The binder covered a patch on the GCN5-related N-acetyltransferase of Ferrimonas balearica where the amino terminus, the end of a helix and several strands came together. This surface offered both nonpolar side chains and backbone groups available for hydrogen bonding. All structures and binding outcomes described here were computed predictions, and none was measured experimentally.

The target sequence was: MFPHFDTQRLSARPITLQSDSVDTLAQDTLALLTPAVQDTLPGHWPAVTNVSEAQSWLQARTEESMLLAVRRLSDGQLVGFLILSPTVLVQVGTSWHLGYLLGEAHWRQGLASELVQGLMAWCQQHQQVACLRAGVSKDHPSSARVLQKCGFSEIALPEGPEGVQFYEYHFHTPAGAN

The starting design, a 76-residue minibinder, was: SPEEFTPEELAEMRRMLEEAHEKFDLPYPPSELLDALERFTPEQRARVREAYRDVRELGMNVLALYYAFAEAIREQ

Modelled complex:
Amino acid sequence: MFPHFDTQRLSARPITLQSDSVDTLAQDTLALLTPAVQDTLPGHWPAVTNVSEAQSWLQARTEESMLLAVRRLSDGQLVGFLILSPTVLVQVGTSWHLGYLLGEAHWRQGLASELVQGLMAWCQQHQQVACLRAGVSKDHPSSARVLQKCGFSEIALPEGPEGVQFYEYHFHTPAGAN
Amino acid sequence: SPEEFTPEELAEMRRMLEEAHEKFDLPYPPSELLDALERFTPEQRARVREAYRDVRELGMNVLALYYAFAEAIREQ
């Protein structure tokens, strides 16, 4: 089951390219993907500068991941995305890679931590995943700080991409651990 | 309840589960998932049908179908 949950201020729901107007969702996505927001995203993702490119962005993310729209509960405004995929790293049971973004207007309001905690609560309740893993650019310490506040631990990943620090959260304590 | 799958639906679900297996590192192969389907409860089959429709008609990722099957197996 794809994650779906509410927090104090946010809803996170899987997107569907048919149940939402593709044009409306693409327009909202374009508005969300300011240059400042795109600077925080993987560098190999194509730039998004128009509605057609926003549609392609949505298609690509839906093809490669469980893509969730994050909306403000008070008015339904699109404020971000959760981007989740099974990790190819086999050291633990079922694991998901966690990505997220919030629009520039929504930064520094505690919403990133609230969103991640909401996902963690959902995962804990549903017991579908043993571990969340996230990679954070070393150039963006605020993202690392969010994960650390949510209880993620820094991990060493020697074969990981250069300039990226990895973090993990484990929903079950291994036998004998404290 | 219209919980039965047609041969055409089963063939399409097999292709979707094969796609998920090719794209992602997943513990259950498609044949194991489909073999388990006959042991699913009506509620579990309804969740599989909903996930199948979401992928086919709404463009959701094939992982939606995979996790409907995998969750049903885990519940057994």

One binder loop laid F24, D25 and L26 against target E64, P86 and V88. Binder L58, in the third helix, and M60, in the following loop, met the target stretch from P14 to Q18, while binder N61 hydrogen-bonded to the target backbone. From the binder's fourth helix, L63, A64 and Y67 together covered target F2, M66, P86 and W96. Each trial altered the best design so far, termed the incumbent, and changes were carried forward only when the variant replaced it.

In trial 1, upon D25L and Y67T, the complex was predicted to form far less readily. Binder D25 had rested on target V88, and binder Y67 had lain against target M66 and W96, hydrogen-bonding to the latter. The variant could not be placed reliably on the target. Threonine was probably too short to replace the tyrosine, although the two changes were not separated.

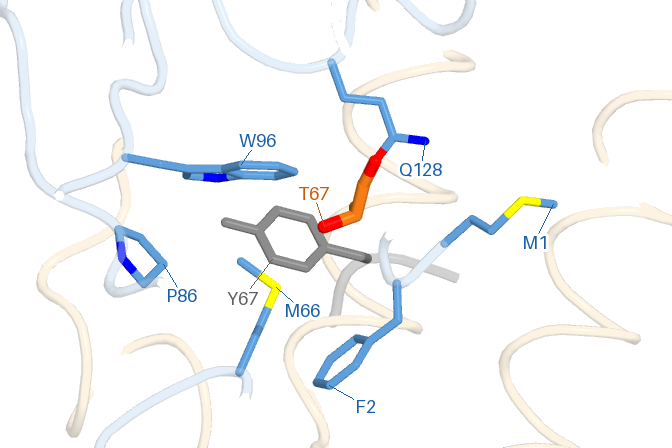
Binder Y67T is shown near target M66 and W96, with the old side chain in gray, the new one in orange and target residues in blue. Throughout, dashed lines are the polar contacts of just the one model drawn; some don't hold up in repeat predictions, and the text doesn't count them.

For the P27E and E71D variant of trial 2, predicted affinity improved. Binder P27 had lacked a persistent partner, whereas E27 hydrogen-bonded to target T94. In the fourth helix, binder E71 had only grazed target M1, but the shorter D71 bonded to its backbone and touched target Q128. Either new polar contact may have helped, and both changes entered the incumbent.

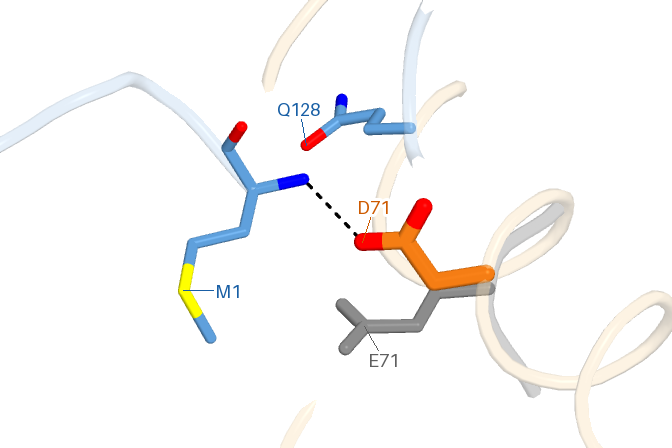
Binder E71D is shown with target M1 and Q128.

The predicted effect of L26Y and A64V, in trial 3, was to weaken binding greatly. Binder L26 had sat against target P86, and binder A64 against target F2. Both replacements added bulk at existing contacts, so crowding was plausible, but no dependable arrangement of the complex emerged to confirm it.

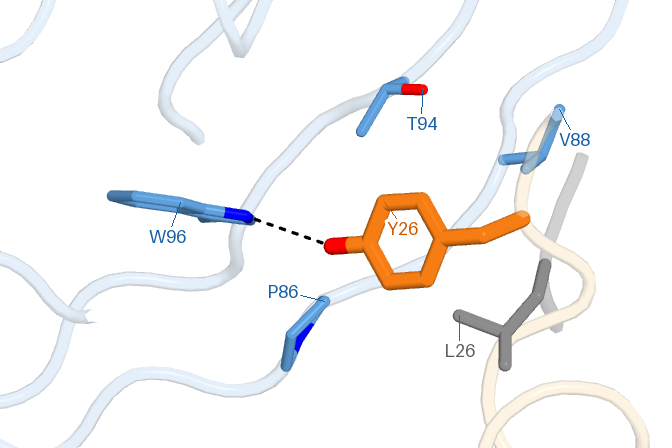
Binder L26Y is shown with target P86, V88, T94 and W96.

Relative to the incumbent, A64Y and Y67A in trial 4 greatly weakened the modelled association. The pair put a large ring where binder A64 had met target F2 and removed the ring that had covered target M1, M66 and W96. The binding geometry became uncertain, suggesting that a tyrosine one helical turn earlier was no substitute.

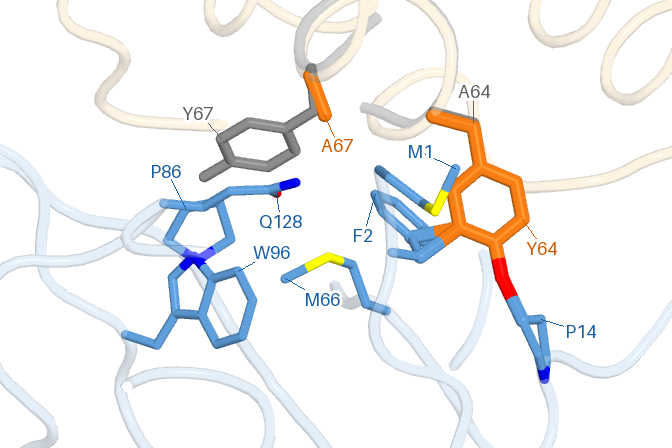
Binder A64Y and Y67A are shown with target residues including F2, M66 and W96.

Given L63F alone, in trial 5, predicted binding dropped steeply. Binder L63 had nestled among target F2, M66 and P86, and the variant found no convincing placement. Because phenylalanine is also hydrophobic, the likely difficulty was the fit of a larger, flat ring into a space suited to leucine.

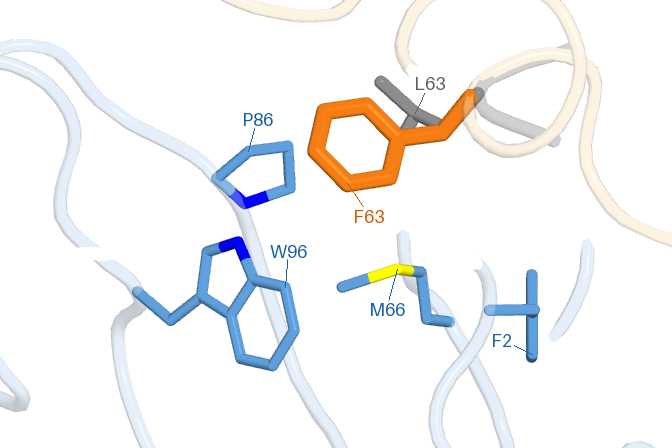
Binder L63F is shown among target F2, M66, P86 and W96.

In trial 6, upon D25P, the complex was predicted to form far more readily. In the incumbent, binder D25 had touched target V88 and hydrogen-bonded to its backbone. Proline gave up that bond and lay along the target strand at P86, T87 and L89. Its nonpolar ring probably suited this largely hydrophobic stretch better than a carboxylate, and may also have stiffened the binder loop. The variant became the incumbent.

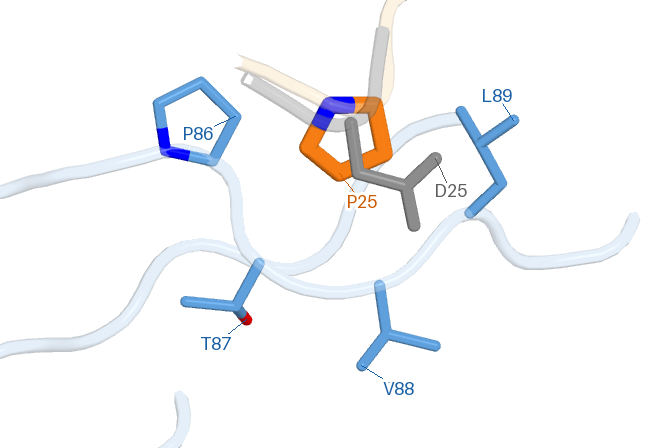
Binder D25P is shown beside target P86, T87, V88 and L89.

For the E27A and D71E variant of trial 7, computed affinity declined sharply. Binder E27 by now only brushed target L89, and alanine made no lasting contact. Binder D71 had hydrogen-bonded to target Q128 and the M1 backbone, whereas glutamate merely skimmed these residues and target H126. The lost bonds suggested that length mattered at position 71 even with charge preserved, though E27A may have contributed. Binder P25 also lost target L89.

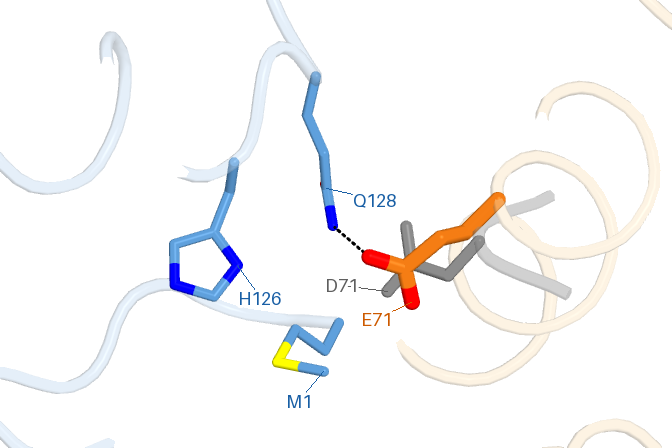
Binder D71E is shown with target M1, H126 and Q128.

What L58R and Y67A did in trial 8 was to weaken predicted binding severely. Binder R58 retained the leucine's contact with target T16 and its backbone bond to target L17, but lost target Q18. Binder A67 kept only target M1, giving up M66 and W96. Removal of the tyrosine ring and hydroxyl was a plausible cause, again without being isolated.

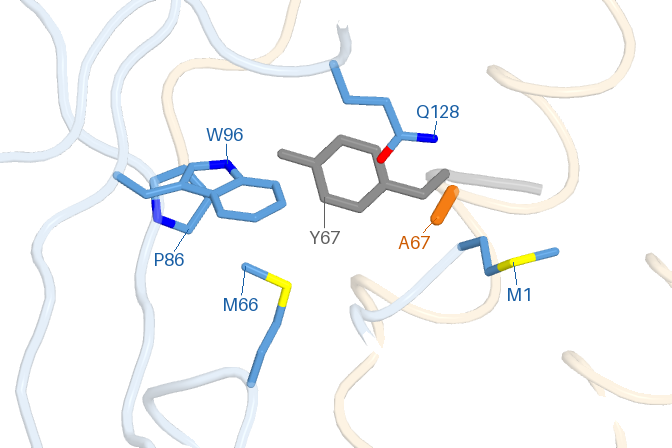
Binder Y67A is shown with target residues including M1, M66 and W96.

Compared with the incumbent, L26K in trial 9 left the predicted association much weaker. Binder L26 had leaned on target P86, while lysine made only glancing contact with target L89, which the neighbouring binder P25 no longer reached. A flexible, charged side chain apparently served this nonpolar strand poorly.

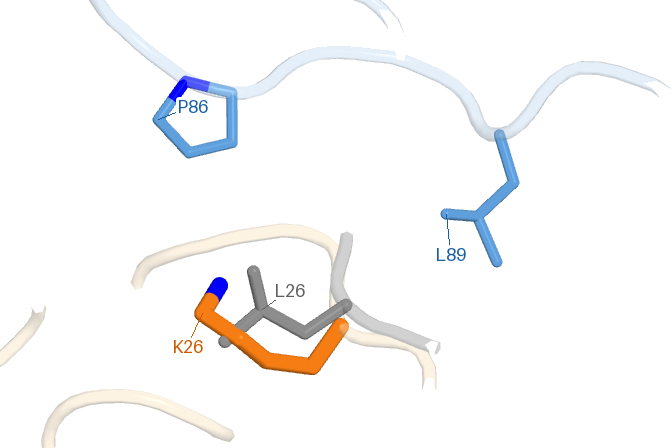
Binder L26K is shown with target P86 and L89.

With A64Y and A68F, in trial 10, modelled binding fell markedly. Binder Y64 still met target F2, binder F68 turned a marginal contact with target M1 into a fuller one, and binder Y67 gained a backbone bond to that methionine. However, binder M60 and L63 both lost target F2, and binder P25 lost target L89. The added rings seemed to make their contacts at the expense of established ones.

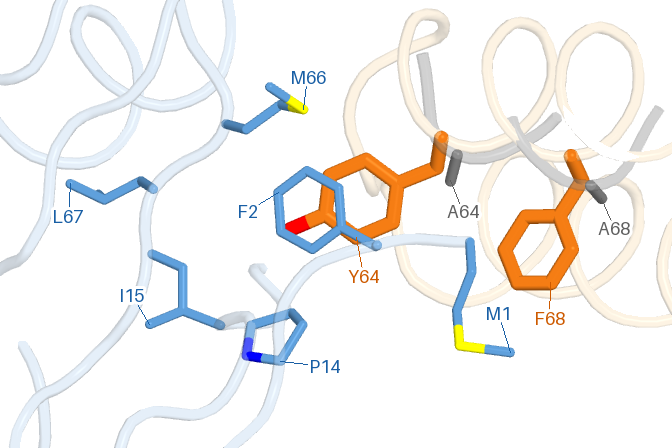
Binder A64Y and A68F are shown with target residues including M1, F2 and M66.

In trial 11, upon N61K, the complex was expected to form far less readily. Binder N61 had touched target F2 and hydrogen-bonded to the backbone of target T62, E63 and S65, at the end of a helix. No trustworthy bound structure was obtained with lysine. A short amide can both donate and accept hydrogen bonds, in a geometry that the long lysine presumably could not reproduce.

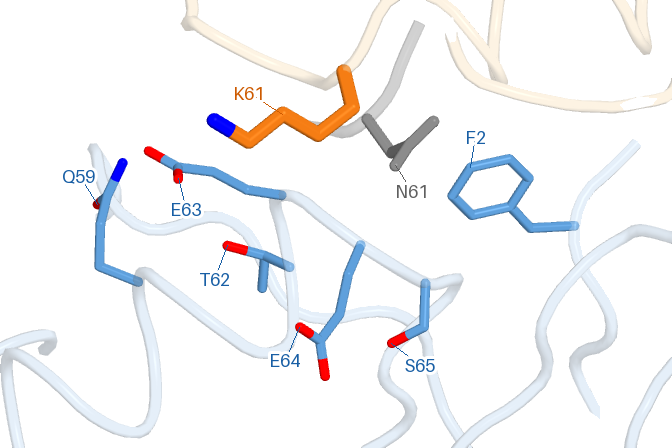
Binder N61K is shown with target residues including T62, E63 and S65.

For the L58N and M60Q variant of trial 12, predicted affinity increased. Binder N58 kept target Q18 but relinquished target T16 and the backbone bond to L17. Binder Q60 stayed on target F2 and exchanged the methionine's contacts with target P14 and T16 for a hydrogen bond to the backbone of target I15. That bond may have outweighed the losses, although neither change was tested alone. Both were carried forward.

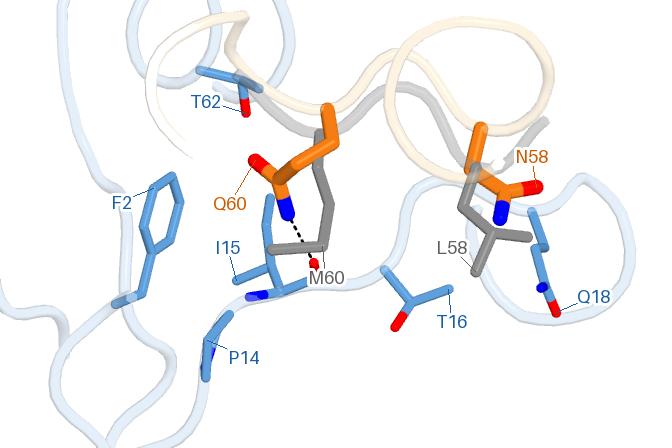
Binder L58N and M60Q are shown with target residues including F2, I15 and Q18.

The computed effect of N58L and A64Y, in trial 13, was a large weakening of binding. The restored binder leucine touched target Q18, as the asparagine had. Binder Y64 reached beyond target F2 to P14 and M66, but binder Q60 and L63 lost their hold on target F2. As in trial 10, the tyrosine appeared to displace its neighbours.

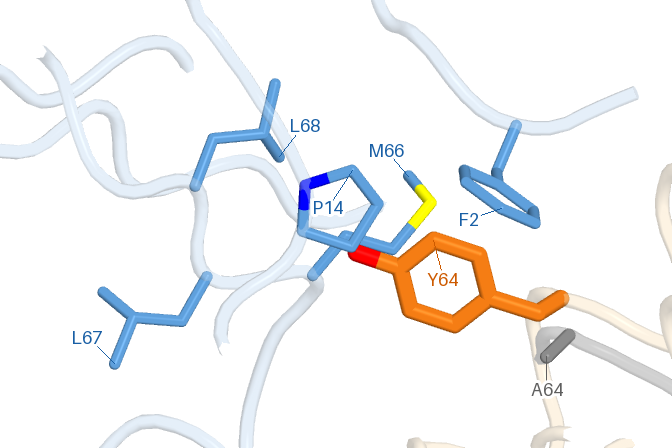
Binder A64Y is shown with target residues including F2, P14 and M66.

Relative to the incumbent, N61A and D71H in trial 14 greatly weakened the predicted association. Binder A61 lost the asparagine's bonds to the target backbone, and binder H71 touched target Q128 without the aspartate's bonds to it or to target M1. New contacts elsewhere, including a hydrogen bond from binder N58 to target Q18, evidently did not compensate.

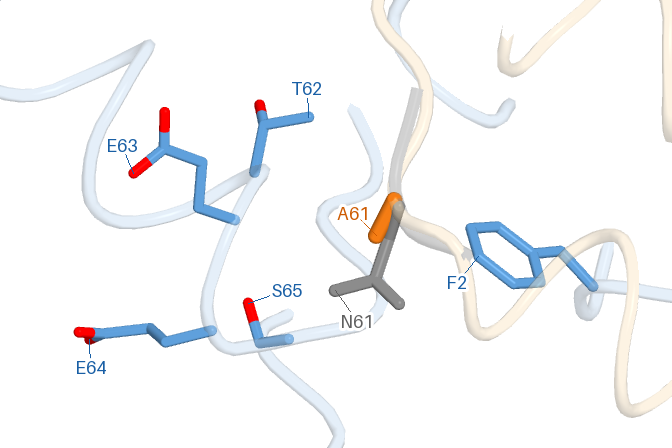
Binder N61A is shown with target residues including T62, E63 and S65.

Given Q60M and D71Q, in trial 15, predicted binding dropped. Binder M60 regained target P14 and T16 but lost the bond to target I15, while binder Q71 bonded to target Q128 but no longer to M1. Each change thus removed a link to the target backbone, and either could have accounted for the decline.

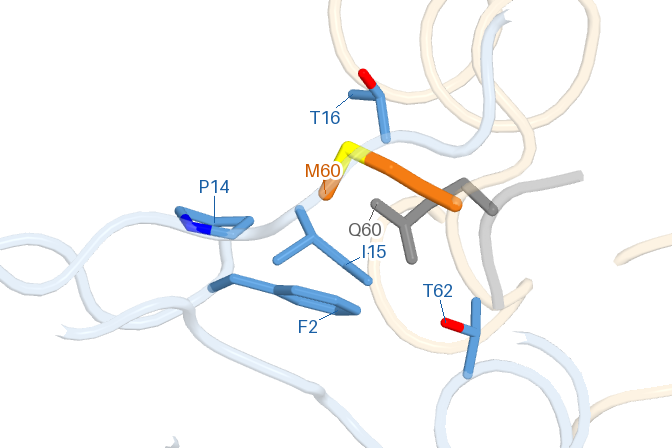
Binder Q60M is shown with target residues including P14, I15 and T16.

The best design overall was that of trial 12, which carried D25P, P27E, L58N, M60Q and E71D. It was predicted to bind far better than the starting design, with a confidently modelled interface.

Its sequence was: SPEEFTPEELAEMRRMLEEAHEKFPLEYPPSELLDALERFTPEQRARVREAYRDVRENGQNVLALYYAFADAIREQ

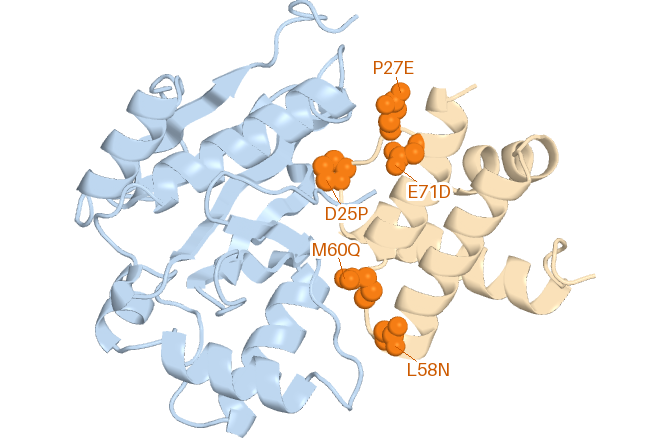
The final complex is shown with the target in pale blue, the binder in pale orange and the side chains that differ from the start as orange spheres.

Taken together, the predictions favored a closely fitted nonpolar centre bordered by hydrogen bonds to the target backbone. Along the target strand from S85 to L89, they favored proline at binder position 25 and leucine at 26, beside binder F24, which was never varied. Around target F2, M66 and W96, they favored binder leucine at 63, a small alanine at 64 and tyrosine at 67. The preferred polar residues were binder N61 at the target helix end, Q60 at the backbone of target I15, and D71 between target M1 and Q128. Binder N58 kept a contact with target Q18, whereas binder E27 had no steady partner in the final complex.

Single changes supported the preferences at binder positions 25, 26, 61 and 63, and the remainder were inferred from paired changes. On that evidence, the predictions argued against lysine at 26 or 61, phenylalanine at 63, added bulk at 64, loss of the ring at 67 and a longer side chain at 71, even where the replacement made new contacts of its own.